Scientist: The target is a bacterial stress protein, with this sequence: MVEHLVILKFKPGTTSEQLETFLESAWGLRDKIEGIVDLSAGANYTERSQGFTHGVCVRFTDKAALDHYLPHPAHVEVVENCIKPIVDDIIVIDYEF

The starting binder is a nanobody: QVQLVESGGGLVQAGDSLRLSCAASGLTFSDYIMGWFRQAPGREREFVASIFGGVGYIYGTDSVKGRFAISRDNAKNTMYLQMNSLKPEDTAVYYCAAVSRYKLSFSDGYWGQGTQVTVSS

Backbone model:
Amino acid sequence: MVEHLVILKFKPGTTSEQLETFLESAWGLRDKIEGIVDLSAGANYTERSQGFTHGVCVRFTDKAALDHYLPHPAHVEVVENCIKPIVDDIIVIDYEF
Amino acid sequence: QVQLVESGGGLVQAGDSLRLSCAASGLTFSDYIMGWFRQAPGREREFVASIFGGVGYIYGTDSVKGRFAISRDNAKNTMYLQMNSLKPEDTAVYYCAAVSRYKLSFSDGYWGQGTQVTVSS
Repeated sequence: MVEHLVILKFKPGTTSEQLETFLESAWGLRDKIEGIVDLSAGANYTERSQGFTHGVCVRFTDKAALDHYLPHPAHVEVVENCIKPIVDDIIVIDYEF
Repeated sequence: QVQLVESGGGLVQAGDSLRLSCAASGLTFSDYIMGWFRQAPGREREFVASIFGGVGYIYGTDSVKGRFAISRDNAKNTMYLQMNSLKPEDTAVYYCAAVSRYKLSFSDGYWGQGTQVTVSS
């Protein structure tokens, strides 16, 4: 299996509505893309995040499933329409288990 | 230095086919998600197609999905967009783009200069 871990920092002035749209769109990917074992997304509730406020975790069946996810139209739409307009910084870690 | 160069655009009539090419230098396709975008005058740029490894996707209405196909030729380091049964609404500047698999967005990647496709009725 592959874990795809994403943490996000957003631009000053990002609205609650924009964040809710991002979270809803990220959660919606679970049902649109094959090879996702599980998905979660949420707001950080702790203080050790260095300004990163949100996380997305996607579990895939294997590396090939992650490779299919990256160019997938549903994922590209979420990135271009919901994340890119408001994102300031992002950190991604992928690992096998 | 990465460069992307589109070719194959032009003026055609409704019902014609075109194959657009995107020749890449300075990158290895296996490390990049490749894509096609288009922008009609007065419209927002729209995503058309993507390919990573041997897996390609066409985005849009059922009409577009039934008419367009994306492919690549590893020997030529070139990506293609096959556009069949062209319609006037397909008129746009077509851009190829490349983003490394560890970046977020095509906006953070490399872009070609675009090739004009004009479909007359």

All structures and binding effects here come from computation, not from measurements at the bench.

The first variant carries S105M and S107T in the nanobody's CDR3. The starting design has no reliable placement on the target, so neither serine has contacts to describe. Is the pair predicted to harm or help the complex?

Colleague: To harm it. The variant cannot be placed reliably either, so contacts offer no explanation. The starting design remains our reference, the best design so far, on which each new variant is built.

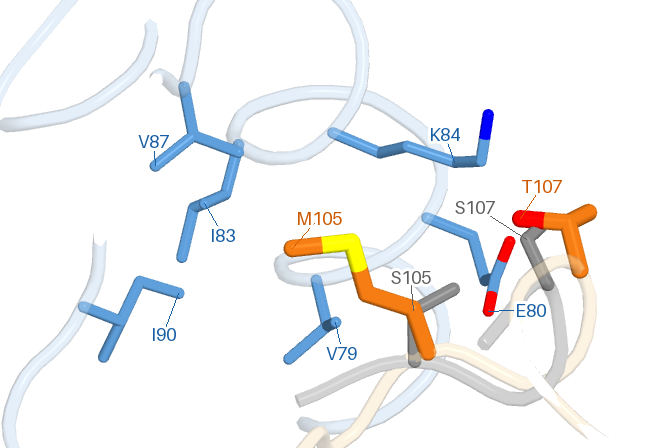
S105M and S107T, with old side chains in gray, new ones in orange, and target residues including Val79, Glu80 and Lys84 in blue. In every panel, a dashed line is a polar contact in that particular model; some don't hold up in repeat predictions, and the text doesn't count them.

Scientist: Next are F52R and Y59M in CDR2, again with no dependable contacts for the old residues. Would this variant be expected to lose grip on the target?

Colleague: Yes, its predicted grip loosens. Its position on the target is still uncertain, and neither mutation can be blamed individually. Both are dropped.

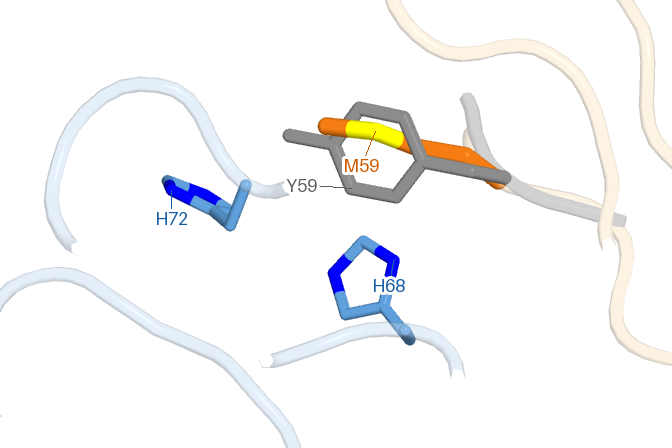
Y59M with target His68 and His72, the old binder laid onto the new pose.

Scientist: Back to the binder's Ser105, whose contacts are unknown. Could you check whether S105V alone gives the target a stronger predicted partner than the reference?

Colleague: Yes, a far stronger one in the predictions, and it becomes the reference. The nanobody now takes up a definite position, with its Val105 against target Val79 and Lys84. A compact, nonpolar side chain probably suits the target's valine and the hydrocarbon stem of its lysine better than serine's hydroxyl does.

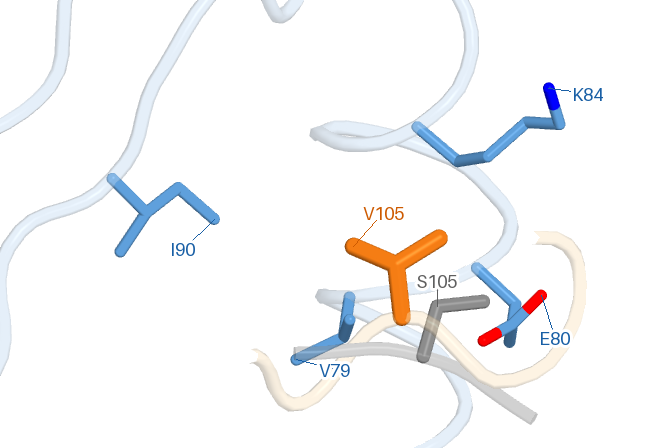
S105V with target Val79, Glu80, Lys84 and Ile90.

Scientist: In CDR2, Val55 rests against target His68 and Pro71. Does V55R improve modelled recognition of the target?

Colleague: No, modelled recognition worsens, so valine stays. Arg55 keeps the contact with target His68 but gives up Pro71. The binder's Arg101 gains a salt bridge to target Asp67, which apparently does not make up for the lost nonpolar contact.

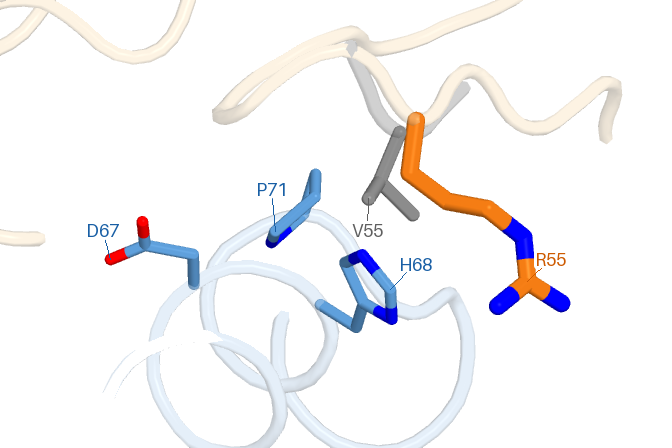
V55R with target Asp67, His68 and Pro71.

Scientist: Now V105W with F106Y. The binder's Val105 touches target Val79 and Lys84, while its Phe106 lies against target Glu80 and hydrogen-bonds to it through the backbone. Is predicted binding gained or reduced?

Colleague: Predicted binding is greatly reduced, and the reference stands. The nanobody no longer has a dependable placement. Tryptophan may be too bulky where valine fits, though the added hydroxyl at position 106 could also contribute.

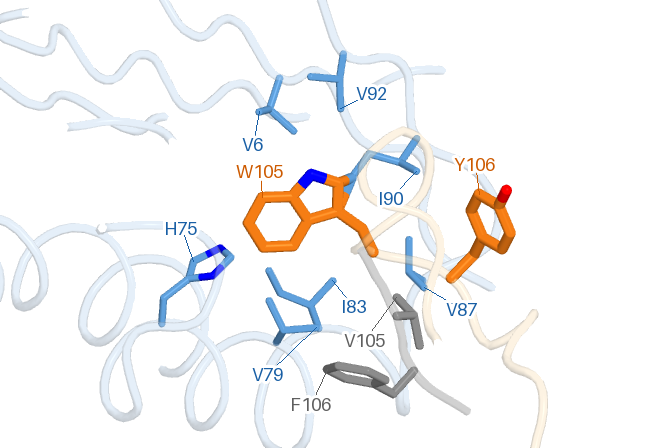
V105W and F106Y with target residues including His75, Val79, Ile83 and Val92.

Scientist: In CDR3, Tyr102 only grazes target Val92 and Asp94, and Ser107 sits against target Lys84. Are Y102F and S107P together tolerated without loss of computed affinity?

Colleague: No, computed affinity is lost, and neither is kept. Phe102 makes a backbone-to-backbone hydrogen bond with target Val92, and the binder's Val105 reaches target Val87. But Pro107 has no lasting contact, and neighbouring Phe106 loses both its hydrogen bond and its packing with target Glu80. Proline's rigid backbone may reshape the loop, although the two mutations are not separated here.

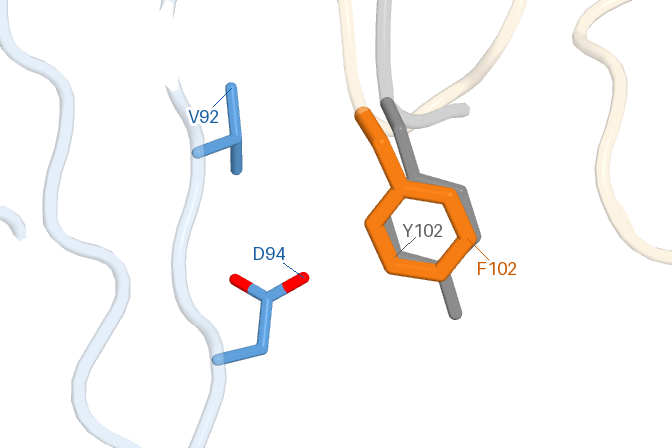
Y102F with target Val92 and Asp94.

Scientist: S107K replaces that same serine beside target Lys84. Is it harmful or helpful to the modelled complex?

Colleague: It is predicted to be harmful, so serine stays. Lys107 still touches target Lys84, but the binder's Phe106 again loses its hydrogen bond and packing with target Glu80. A long, positive side chain next to another lysine may push this stretch of loop out of position.

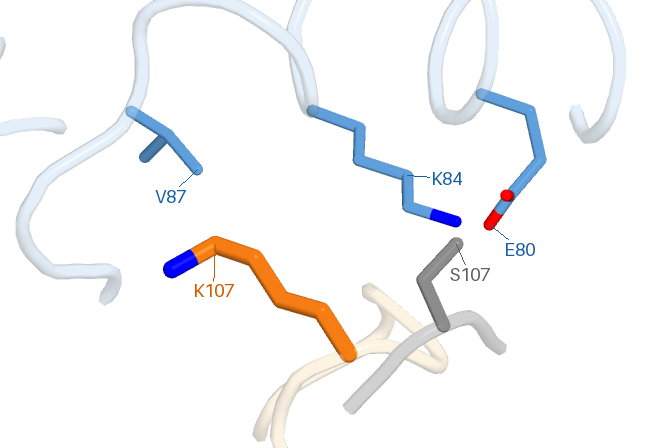
S107K with target Glu80, Lys84 and Val87.

Scientist: The binder's Ser50, in CDR2, touches target Pro71 and hydrogen-bonds to its backbone, while Lys103 in CDR3 just brushes target Ile90. Would a variant with S50A and K103E be expected to lose grip?

Colleague: Yes, its grip is predicted to loosen, and it is set aside. Ala50 still touches target Pro71 but has no hydroxyl for the hydrogen bond. Glu103 stays at the fringe of target Ile90. The missing bond is a plausible cause, though the charge reversal cannot be excluded.

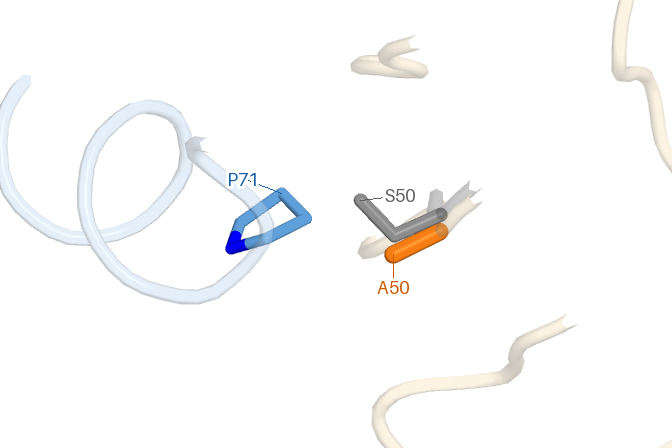
S50A with target Pro71.

Scientist: Tyr57 in CDR2 lies across target Pro71, His72 and Pro73 and hydrogen-bonds to the backbone of target His68. Does Y57P make a stronger predicted partner than the reference?

Colleague: No, a far weaker one is predicted, so tyrosine stays. The variant has no well-defined position on the target. Proline probably cannot cover the surface that the aromatic ring does, and it also constrains the backbone.

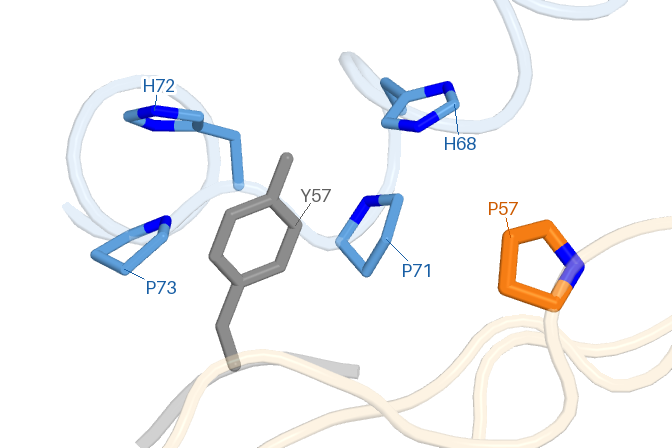
Y57P with target His68, Pro71, His72 and Pro73, the variant laid onto the earlier design's pose.

Scientist: V55R now comes with Y59N. The binder's Val55 touches target His68 and Pro71, and its Tyr59 leans on target Pro73. Does the pair improve modelled recognition?

Colleague: Yes, modelled recognition improves, and both mutations enter the reference. Arg55 touches target His68, while Asn59 keeps target Pro73 and adds a hydrogen bond to Glu77. Elsewhere in the binder, Phe47 meets target Pro73, Tyr57 settles against target His68, and the Gly53 backbone hydrogen-bonds to that histidine, though Phe106 stops resting on target Glu80. Since V55R alone is unfavourable, the gain probably comes from the smaller, polar Asn59, by itself or in concert with the arginine.

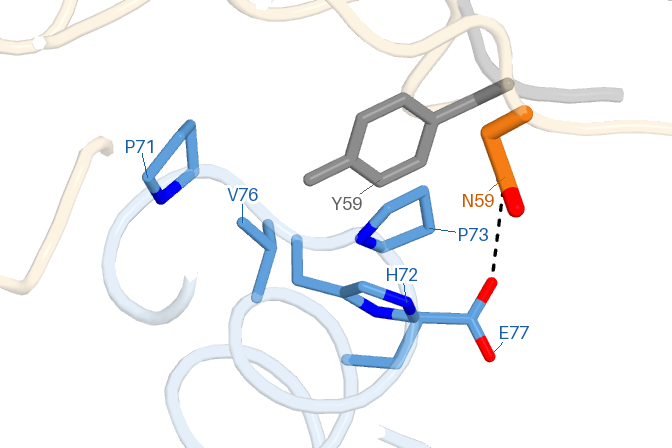
Y59N with target Pro71, His72, Pro73, Val76 and Glu77.

Scientist: In this reference, the binder's Ser107 hydrogen-bonds to target Glu80 through both backbone and side chain, and touches target Lys84. Is predicted binding gained or reduced with S107R?

Colleague: Sharply reduced in the predictions, so serine is retained. Arg107 still touches target Lys84, and the binder's Phe106 regains packing with target Glu80, but the serine's hydrogen bonds are gone. Arginine might seem a natural partner for glutamate, yet a small hydroxyl in the right place appears to matter more than opposite charge.

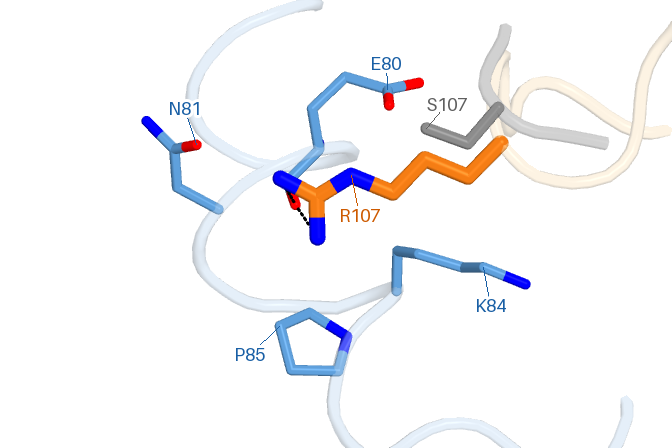
S107R with target Glu80, Asn81, Lys84 and Pro85.

Scientist: Gly53 in CDR2 makes that backbone hydrogen bond to target His68. Is G53L tolerated without loss of computed affinity?

Colleague: No, computed affinity falls steeply, and glycine stays. Leu53 loses the bond and lies against target Asp67, whose salt bridge to the binder's Arg101 disappears. The binder's Arg55 and Tyr57 gain hydrogen bonds to target His68, and its Phe106 gains packing with target Glu80, but these evidently fall short. Leucine probably crowds the aspartate, putting a greasy group where a charged partner serves better.

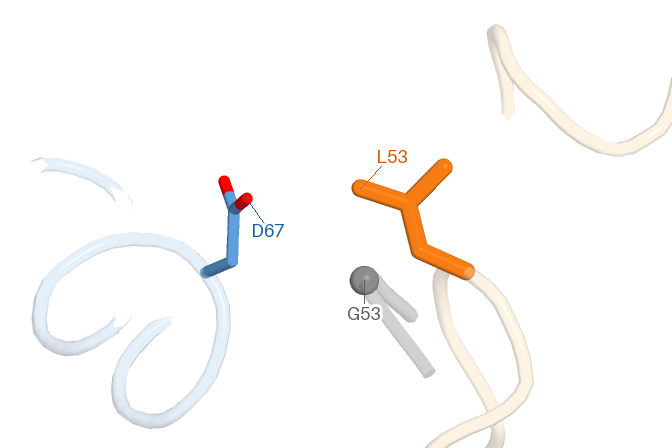
G53L with target Asp67.

Scientist: G53Y replaces the same glycine, with its bond to target His68. Is that predicted to harm or help the complex?

Colleague: To harm it badly, and the reference is unchanged. No trustworthy arrangement of the complex emerges. Together with the leucine result, this suggests that position 53 has little room, or needs a backbone shape that glycine adopts most easily.

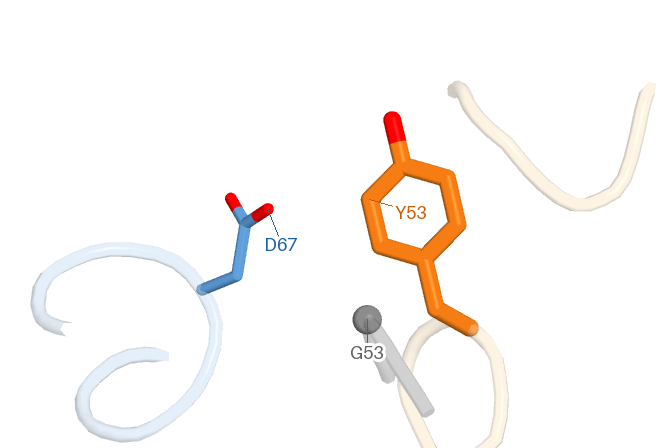
G53Y with target Asp67.

Scientist: Next, I51M with Y57L in CDR2. Ile51 hardly reaches target Pro71, whereas Tyr57 covers target His68, Pro71, His72 and Pro73 and bonds to the His68 backbone. Would this variant be expected to lose grip?

Colleague: Yes, its predicted grip loosens greatly, and neither mutation is kept. Its placement becomes uncertain. The tyrosine's broad contact makes its loss the likelier cause, but this pair alone cannot establish that.

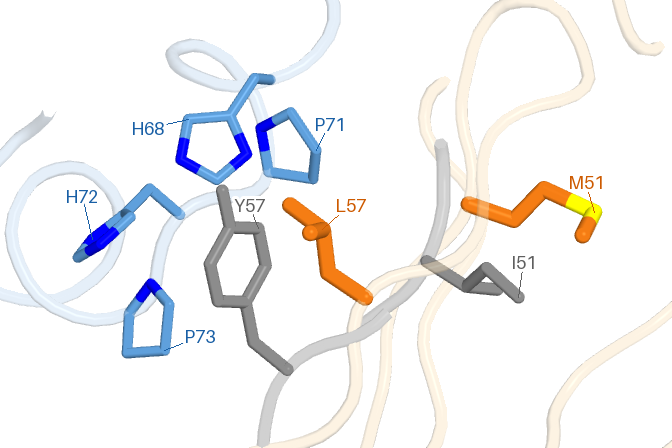
Y57L and I51M with target His68, Pro71, His72 and Pro73.

Scientist: Then take Y57L alone, replacing the tyrosine that spans those same target histidines and prolines. Does it give a stronger predicted partner than the reference?

Colleague: No, a much weaker predicted partner, so tyrosine stays. Again there is no reliable placement, showing that Y57L does the damage even without I51M. Being hydrophobic seems insufficient here: leucine, like proline, lacks tyrosine's flat ring and hydroxyl.

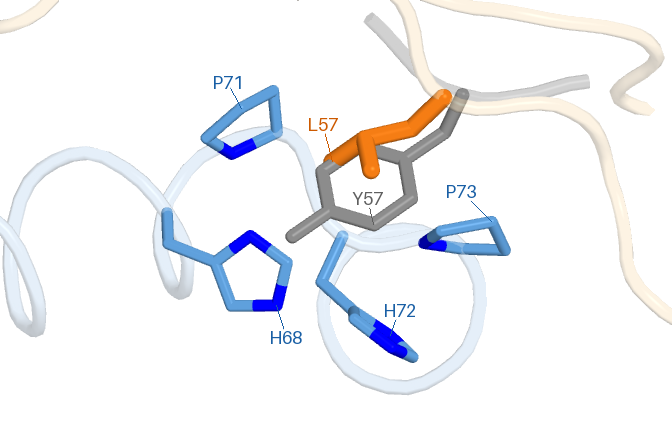
Y57L with target His68, Pro71, His72 and Pro73.

Scientist: The binder's Phe52 nestles against target Asp67, Leu70 and Pro71. Its Arg101 forms salt bridges with target Asp67 and Asp94 and touches Leu70. Do F52P and R101K together improve modelled recognition?

Colleague: No, modelled recognition is far worse, and both are dropped. The complex has no dependable geometry. Proline removes an aromatic surface, and lysine keeps the charge but lacks arginine's broad hydrogen-bonding head. Either change, or both, could be responsible.

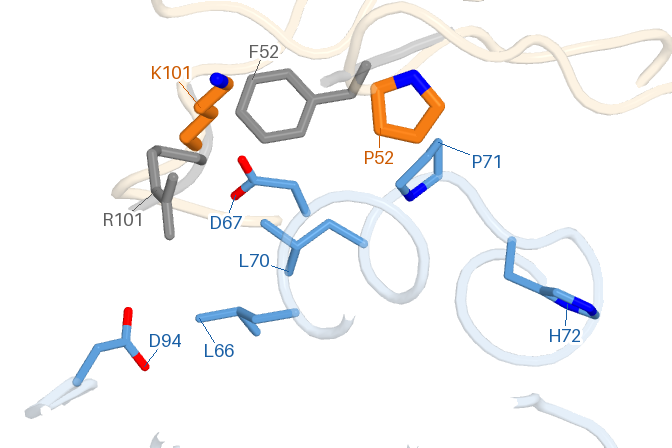
F52P and R101K with target residues including Asp67, Leu70, Pro71 and Asp94, the variant laid onto the earlier design's pose.

Scientist: Leu104 in CDR3 makes only glancing contact with target Leu70, Val79, Glu80 and Val92. Is predicted binding gained or reduced with L104F?

Colleague: Predicted binding is gained, and this variant becomes the reference. Phe104 sits against target Leu70, His75, Val79 and Val92. The larger ring probably fills a mostly nonpolar hollow that leucine only skims, outweighing the loss of the hydrogen bond from the binder's Asn59 to target Glu77.

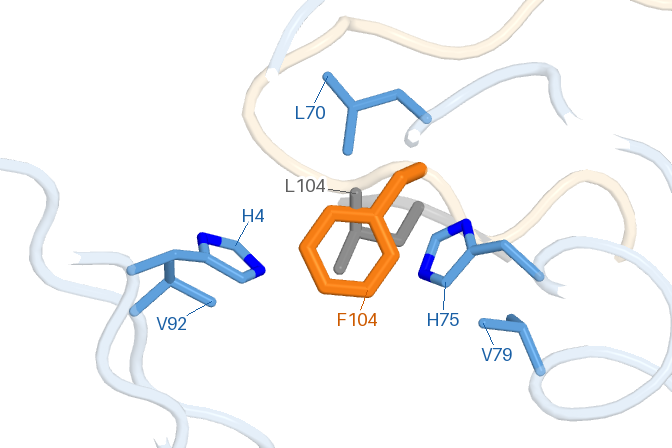
L104F with target His4, Leu70, His75, Val79 and Val92.

Scientist: Ile58 in CDR2 scarcely meets target Pro73, and Ser100 in CDR3 has no persistent target contact. Are I58V and S100L tolerated without loss of computed affinity?

Colleague: Yes, and computed affinity even improves, so both are kept. Their own contacts do not explain it: Val58 remains marginal and Leu100 makes no lasting contact. Elsewhere, the binder's framework Phe37 meets target Glu80, and its Arg55 and Tyr57 gain hydrogen bonds to target His68. Meanwhile its Gly53 loses the bond to that histidine, its Tyr57 the bond to the histidine's backbone, and its Ser50 the packing with target Pro71. The loops may settle differently, but neither mutation can be credited alone.

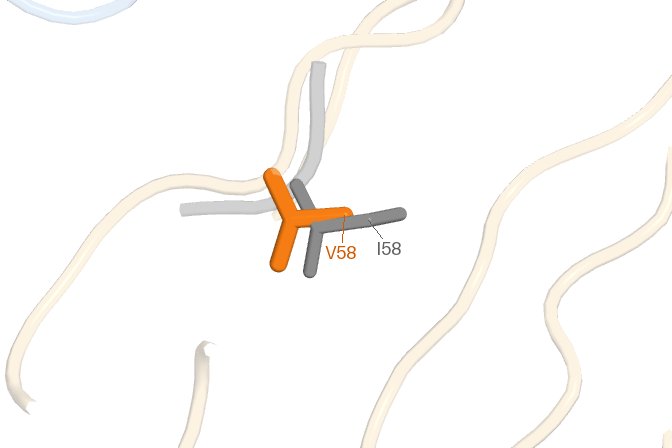
I58V, with no target residue close enough to be drawn.

Scientist: Which design is best overall?

Colleague: The one carrying V55R, I58V, Y59N, S100L, L104F and S105V. Its interface is modelled with confidence, and it is predicted to bind far better than the start. Its sequence is: QVQLVESGGGLVQAGDSLRLSCAASGLTFSDYIMGWFRQAPGREREFVASIFGGRGYVNGTDSVKGRFAISRDNAKNTMYLQMNSLKPEDTAVYYCAAVLRYKFVFSDGYWGQGTQVTVSS

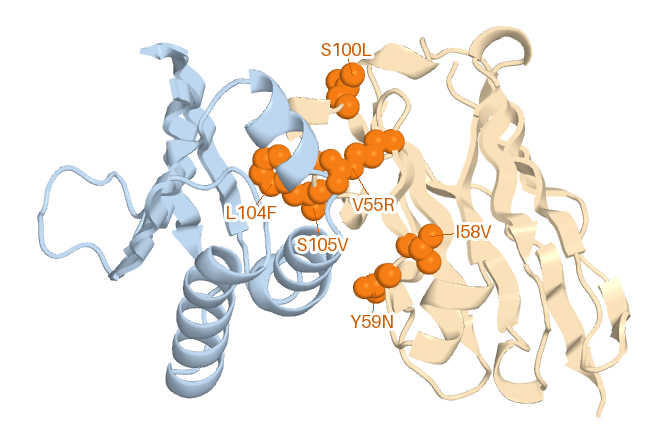
The whole final complex, with the target in pale blue, the binder in pale orange and side chains that differ from the start as orange spheres.

Scientist: So what does this target want from a binder?

Colleague: The predictions favor nonpolar packing on its largely helical face, supported by well-placed polar contacts. In CDR3, that means an aromatic ring at 104 against target Leu70, His75, Val79 and Val92, and a compact valine at 105 beside target Val79. The binder's Phe106 rests on target Val76, and its backbone joins the small Ser107 in hydrogen-bonding to target Glu80. Charges are matched too: binder Arg101 pairs with target Asp67, which binder Tyr102 also hydrogen-bonds, and binder Asp108 pairs with target Lys84.

In CDR2, they favor tyrosine at 57 across target His68, Pro71, His72 and Pro73, and glycine at 53. In the final model, binder Phe52 and Ser50 engage target Pro71, binder Arg55 bonds to target His68, and binder Asn59 shows its bond to target Glu77, though no variant isolates a benefit from any of these.

They disfavor bulky residues at binder position 53, leucine or proline at 57, and long, positive side chains at 107. Proline at 52 or 107, alanine at 50 and tryptophan at 105 also look best avoided, although that evidence comes only from paired mutations.